Researcher: The target is the anti-CBASS protein Acb1 from Yoloswagvirus.

Target sequence: MMKVTLPISNSSAQDSAGGYWEVRPDGPSEQVIRQIASSIMDLDDLADDLHVTLAYDNTNPQVAAELMPDAEFHATISGVALFGAGDNSILVLLLDSPELQAEHQRIHACGCAKFDHSPYNPHVSIKKDAQQRDLDFLQDWLLKPGTPPIDLLFTGQRREHLDAE

Starting minibinder: MPEYPVMILILVADNGRVRAVDRASVADEAELDAVLAAAREDESVALARARRRGGPPIREVRR

A model of the two together, with the target as the first chain:
Amino acid sequence: MMKVTLPISNSSAQDSAGGYWEVRPDGPSEQVIRQIASSIMDLDDLADDLHVTLAYDNTNPQVAAELMPDAEFHATISGVALFGAGDNSILVLLLDSPELQAEHQRIHACGCAKFDHSPYNPHVSIKKDAQQRDLDFLQDWLLKPGTPPIDLLFTGQRREHLDAE
Amino acid sequence: MPEYPVMILILVADNGRVRAVDRASVADEAELDAVLAAAREDESVALARARRRGGPPIREVRR
Repeated sequence: MMKVTLPISNSSAQDSAGGYWEVRPDGPSEQVIRQIASSIMDLDDLADDLHVTLAYDNTNPQVAAELMPDAEFHATISGVALFGAGDNSILVLLLDSPELQAEHQRIHACGCAKFDHSPYNPHVSIKKDAQQRDLDFLQDWLLKPGTPPIDLLFTGQRREHLDAE
Repeated sequence: MPEYPVMILILVADNGRVRAVDRASVADEAELDAVLAAAREDESVALARARRRGGPPIREVRR
């Protein structure tokens, strides 16, 4: 019998490529996000790797969810939000997508057990160090009642690792 | 409060689904009128919504 417990502490930093799944906007959807972002920021500050996280598990990097690189996930922009606190807030576009929700749950069922306790809230991060005025601007501009929903398409699912940052 | 520049959000639809977004900034009422008139003529534009930088939307064209 062996009772040696080693910390599984940092294998996720190098081996967690197996524990992170994302999709990216298609060309037209990327341009939509860029036009929205340009109203509140310098586009030089927008990441060139816009994405939606599907699932993340840094405690079990051997999760073997089958990759679906050609699957397409339709979404609409359902909101804007500030994630984080104070000077570290990140402005995100919130997405309504039964398809992204289902894919998150499929990957989770394959043993991706370590998403946090919160509901899965699919989103695209667009501005770091954002302020309440940025959120208020986009809320009034994009999300007033009666505004037609904006459609986005995500695809190119890939399994990615997180670099230490 | 400045009347201009005014920002214009333009939602472009294909078969009733908004798949493109454009935006404009206009320096005076003549430019605003011209952009909204062009949006009115363009059947692909689902919404053109103009607003001041610090205020509520002021004018709108939609289908």

Modeller: All structures and binding changes here are computed predictions, not measurements.

Researcher: Does the binder swap R23L reduce its hold on the target?

Modeller: Yes, the predicted hold is much reduced. On the binder's second strand, R23 hydrogen-bonds to target S38 and lies against S39 and W141. Leucine cannot make those side-chain bonds, and no reliable binding arrangement emerges.

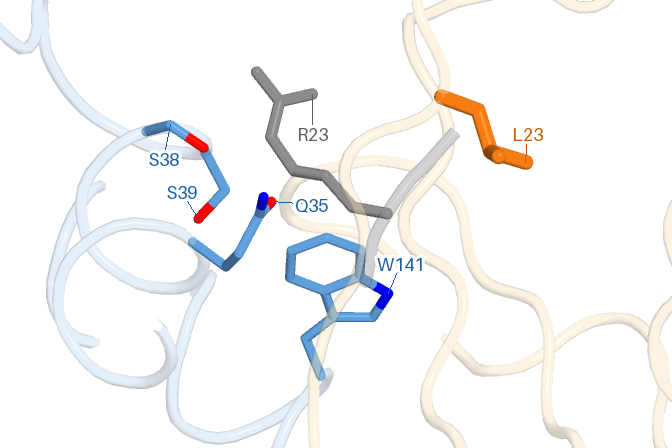
R23L is overlaid on the earlier pose, with the old side chain gray, the new one orange and target Q35, S38, S39 and W141 blue. Each close-up shows one of several predicted models, with close polar atoms joined by dashes; the text goes by what most predictions agree on, which may be fewer bonds.

Researcher: Can you tell me whether P5N improves or worsens binding?

Modeller: Neither; it looks neutral in the prediction. Neither residue at this first-strand position keeps a target contact, so the parent sequence stays.

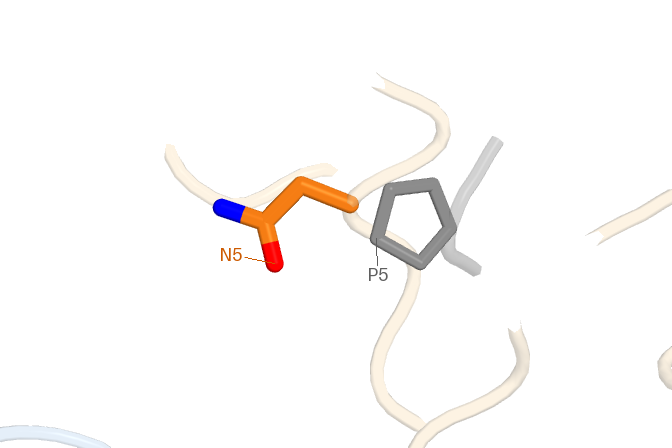
P5N is shown with no target residue close enough to draw.

Researcher: What happens if we go with R49N?

Modeller: Predicted binding gets weaker. From the third strand, R49 hydrogen-bonds to target T147 and the W141 backbone, and rests against W141 and K144. Asparagine retains only contacts with W141, probably because it is too short to span the site.

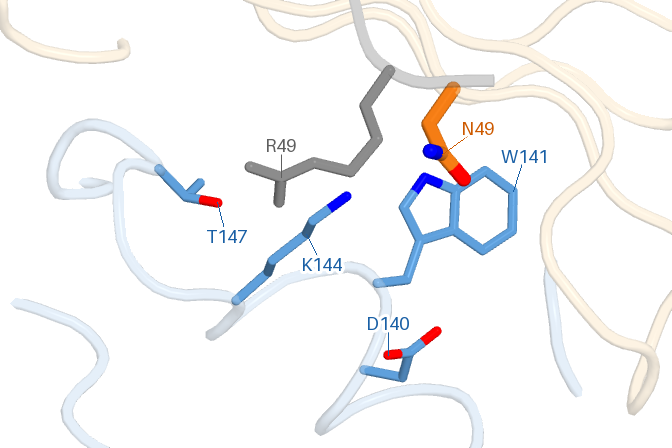
R49N is shown with target D140, W141, K144 and T147.

Researcher: Do P5N, D22A and R23F together weaken or strengthen the grip?

Modeller: They strengthen the predicted grip, and this design becomes the parent sequence. F23 gives up arginine's bonds to target S38 but nestles among I36, S39, F137, W141 and L142, with a backbone hydrogen bond to Q35. A broad ring may fill this largely hydrophobic patch better than leucine can. Position 5 stays out of contact and position 22 only grazes target Q35, but the individual contributions are unresolved.

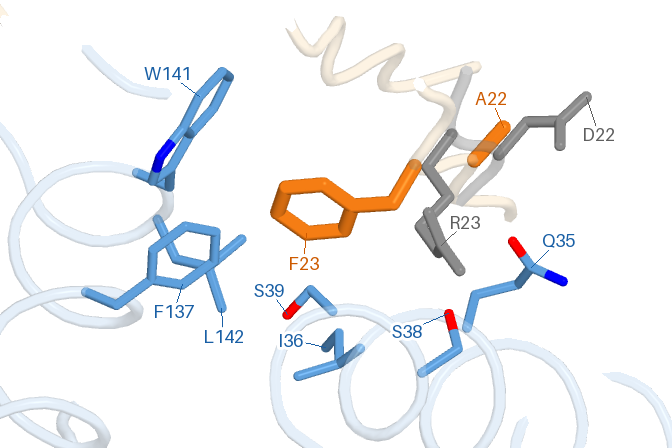
R23F and D22A are shown with target Q35, I36, S38, S39, F137, W141 and L142.

Researcher: Does L47I reduce the hold?

Modeller: Yes, the modelled hold drops sharply. Third-strand L47 sits against target P148; isoleucine keeps that contact and adds T147. Elsewhere, binder L11 loses target I150, and binder R19 loses target D26 and S29. Branching nearer the backbone may disturb the fit.

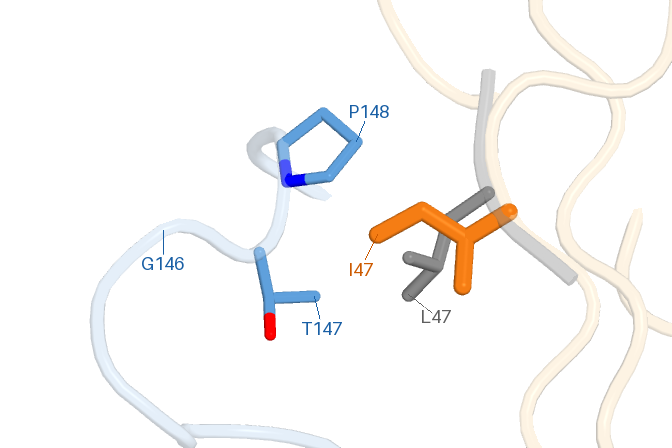
L47I is shown with target G146, T147 and P148.

Researcher: Does I10S improve or worsen binding?

Modeller: It worsens predicted binding. Neither residue at this first-strand position holds a target contact, though neighbouring L9 loses target W141 and L142. Isoleucine may support the binder's core in a way that small, polar serine cannot.

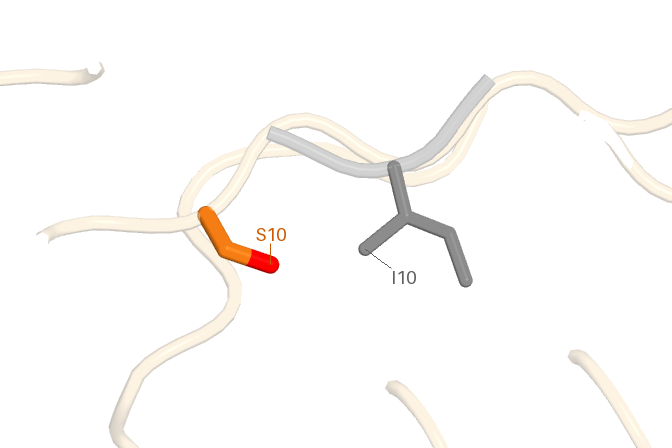
I10S is shown with the old binder overlaid on the new pose and no target residue close enough to draw.

Researcher: What happens with V12N?

Modeller: Predicted binding improves, making this the parent sequence. This loop position has no steady target contact before or after. Binder L9 moves from target W141 and L142 to P148 and I150, while binder N5 picks up W141. The benefit may therefore be indirect, perhaps because asparagine suits the loop's shape.

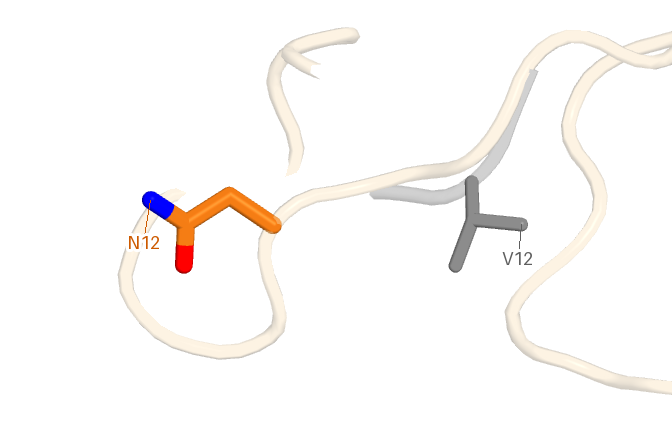
V12N is shown with the old binder overlaid on the new pose and no target residue close enough to draw.

Researcher: Does I58V weaken or strengthen the grip?

Modeller: Neither, the computed grip is essentially unchanged. The swap trims a methyl group from a fourth-strand residue with no lasting target contact, and the parent sequence stays.

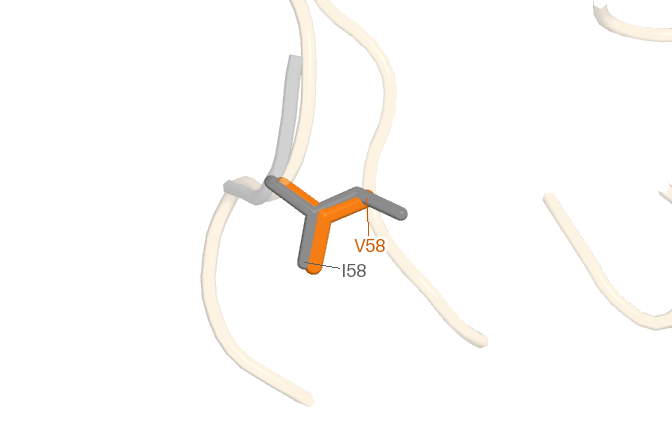
I58V is shown with no target residue close enough to draw.

Researcher: Does A48V reduce the hold?

Modeller: Yes, the predicted hold is reduced. Neither residue engages the target, but binder R51 loses its hydrogen bond to the backbone of target F137. Extra bulk between L47 and R49 might nudge the third strand.

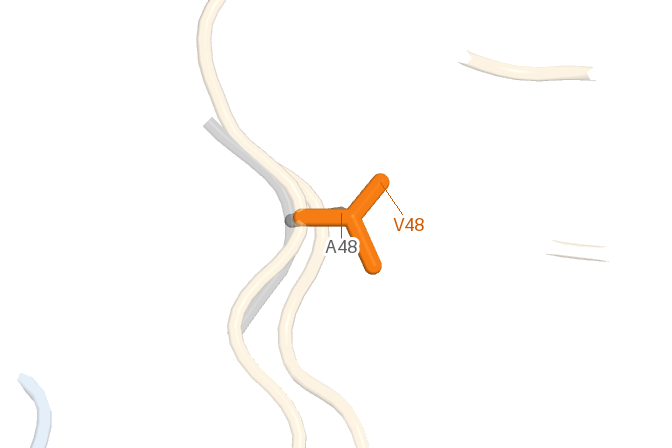
A48V is shown with no target residue close enough to draw.

Researcher: Can you tell me whether V21A improves or worsens binding?

Modeller: It worsens predicted binding greatly. Second-strand V21 fits against target V32, Q35 and I150, whereas alanine only brushes V32 and Q35. Losing two methyl groups probably leaves a hydrophobic gap.

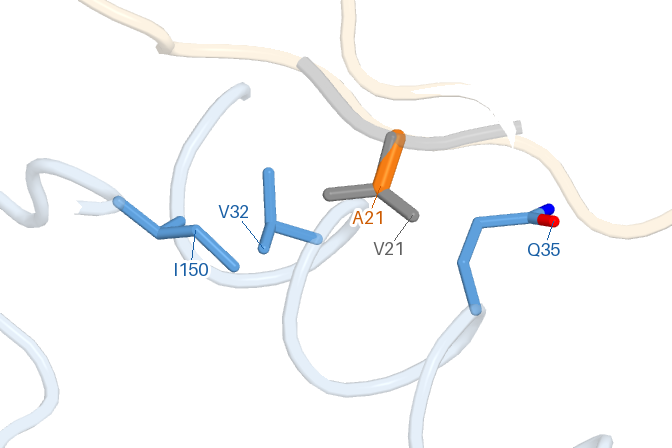
V21A is shown with target V32, Q35 and I150.

Researcher: What happens if we go with R49E?

Modeller: Modelled binding gets much weaker. Glutamate still touches target W141 and forms a salt bridge with K144, but arginine's hydrogen bonds to T147 and the W141 backbone disappear. Glutamate cannot donate to a backbone carbonyl, and the charge pair apparently does not compensate.

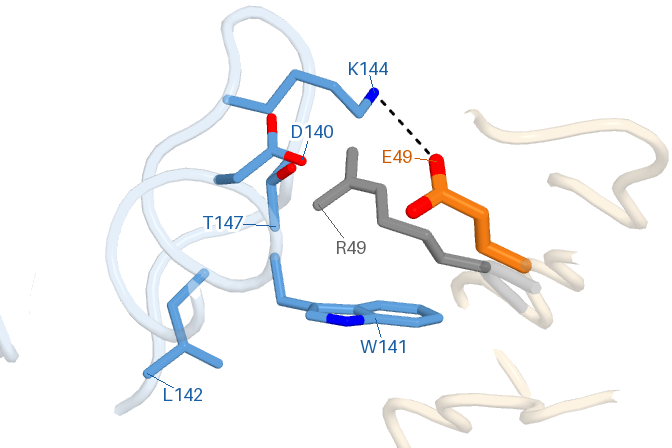
R49E is shown with target D140, W141, L142, K144 and T147.

Researcher: Does P57H weaken or strengthen the grip?

Modeller: It weakens the predicted grip severely. In a binder loop, P57 rests against target D140 and K144, while histidine merely skims K144. Proline's compact, rigid ring probably provides a close fit and steadies the loop.

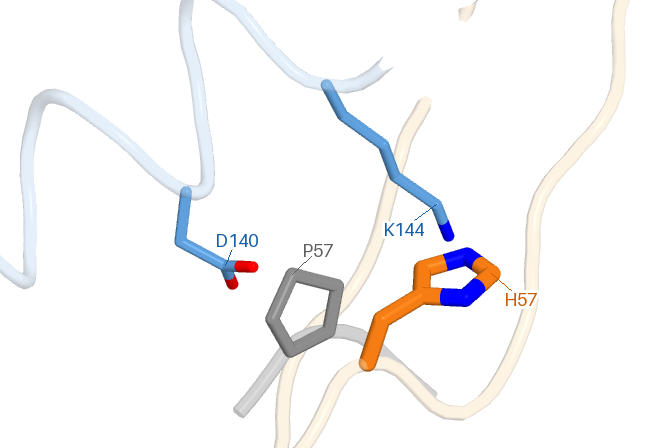
P57H is shown with target D140 and K144.

Researcher: Do F23R, L47S and R49F together reduce the hold?

Modeller: Yes, the predicted hold is far weaker, and the binder shifts position. R23 only grazes target Q35 and S38, giving up the ring's packing, and S47 loses target P148. F49 meets target F137, D140 and W141 without arginine's hydrogen bonds. No single swap can be assigned the loss.

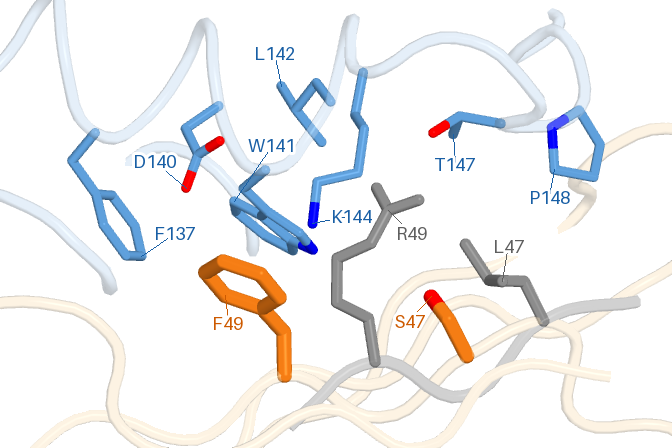
R49F and L47S are shown with target F137, D140, W141, L142, K144, T147 and P148.

Researcher: Do E3D, L11V and A20L together improve or worsen binding?

Modeller: They worsen computed binding greatly. First-strand positions 3 and 11 lack steady target contacts before and after. On the second strand, A20 hardly reaches target V32, whereas L20 presses against V32, Q35 and I150. Binder V21 loses Q35 and I150, so leucine may be displacing it, though the other swaps could contribute.

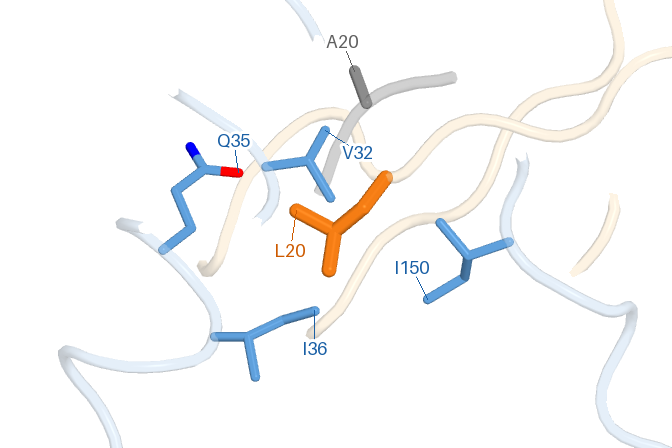
A20L is shown with target V32, Q35, I36 and I150.

Researcher: What happens with G54W?

Modeller: Nothing really; predicted binding is roughly unchanged, and the parent sequence stays. Despite its size, tryptophan in this loop only brushes target F137, as glycine does.

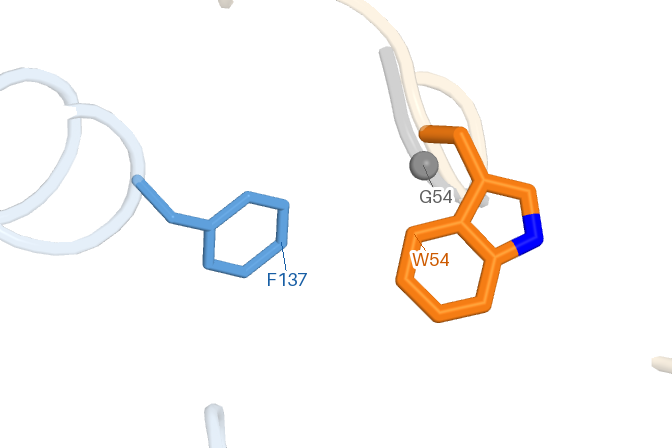
G54W is shown with target F137.

Researcher: Does R17N weaken or strengthen the grip?

Modeller: It weakens the modelled grip. Loop residue R17 forms a salt bridge with target D151. Asparagine hydrogen-bonds to D151 and touches P149, but lacks the charge, which probably matters here. Binder L9 and V21 also lose target I150.

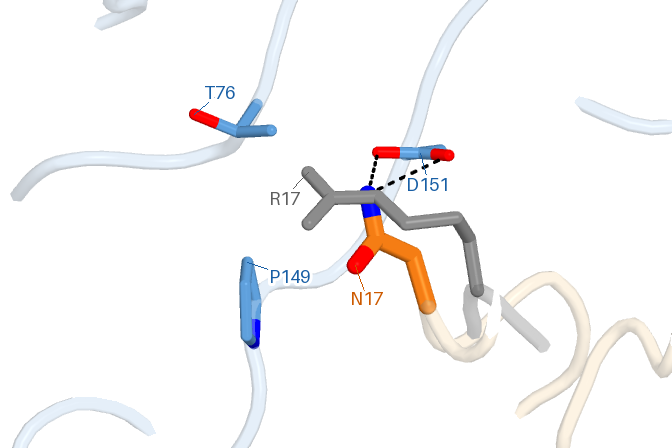
R17N is shown with target T76, P149 and D151.

Researcher: Does N15D reduce the hold?

Modeller: No, the predicted hold becomes firmer, and this design becomes the parent sequence. Neither residue keeps a target contact, but binder R19 gains a salt bridge with target D151. The new negative charge may help organize this arginine-bearing loop.

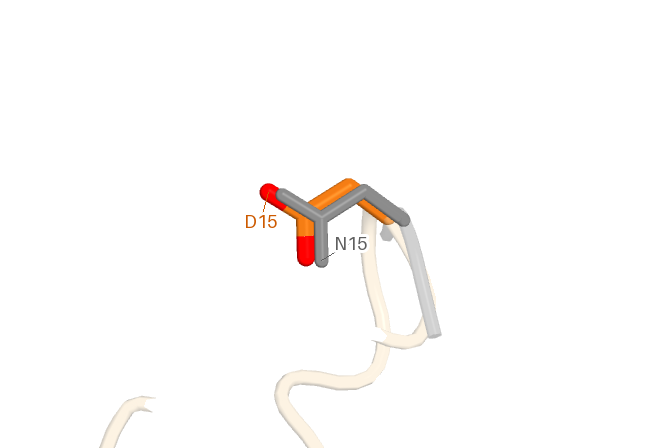
N15D is shown with no target residue close enough to draw.

Researcher: Does A48V improve or worsen binding in this parent sequence?

Modeller: It worsens predicted binding here too. Position 48 still makes no steady target contact, and binder R51 again loses its bond to the backbone of target F137, consistent with an indirect strain on the strand.

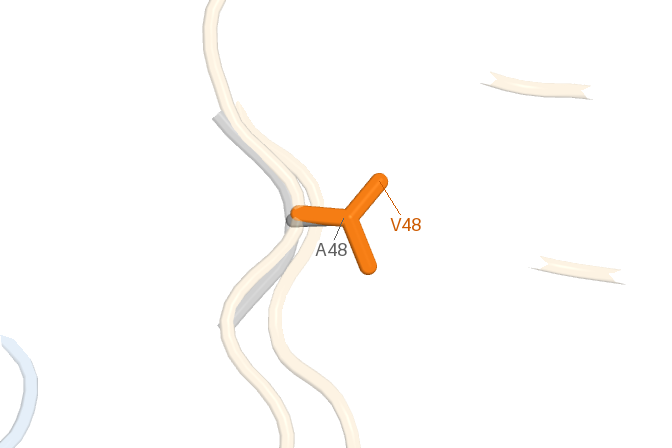
A48V is shown in this background with no target residue close enough to draw.

Researcher: Which design is best overall?

Modeller: The one carrying P5N, V12N, N15D, D22A and R23F. It has a confidently modelled interface and is predicted to bind far better than the start.

Final sequence: MPEYNVMILILNADDGRVRAVAFASVADEAELDAVLAAAREDESVALARARRRGGPPIREVRR

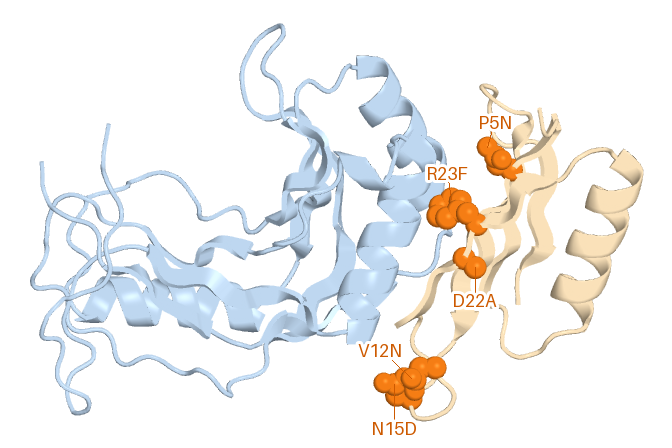
The final complex shows the target in pale blue, the binder in pale orange and side chains differing from the start as orange spheres.

Researcher: What does this target want from a binder?

Modeller: The predictions favor hydrophobic side chains that fit closely. The best design sets F23 against target I36, S39 and W141, and V21 against target V32 and I150. Binder L9 and L47 cover target P148, while binder N5 and M7 flank W141 and binder P57 meets target D140 and K144.

Around these, they favor long hydrogen-bond donors and matched charges. Binder R49 bonds to target W141 and T147, binder R51 to target F137 and D140, and binder R17 and R19 pair with target D151, beside a backbone hydrogen bond from binder V18. Away from the contact surface, they favor asparagine at binder position 12 and aspartate at 15.

They disfavor shrinking V21, replacing R17 or R49 with shorter polar residues, leucine at 23, isoleucine at 47 and histidine at 57. Serine at 10 and valine at 48 are also best avoided, since even binder residues outside the interface can cost predicted binding.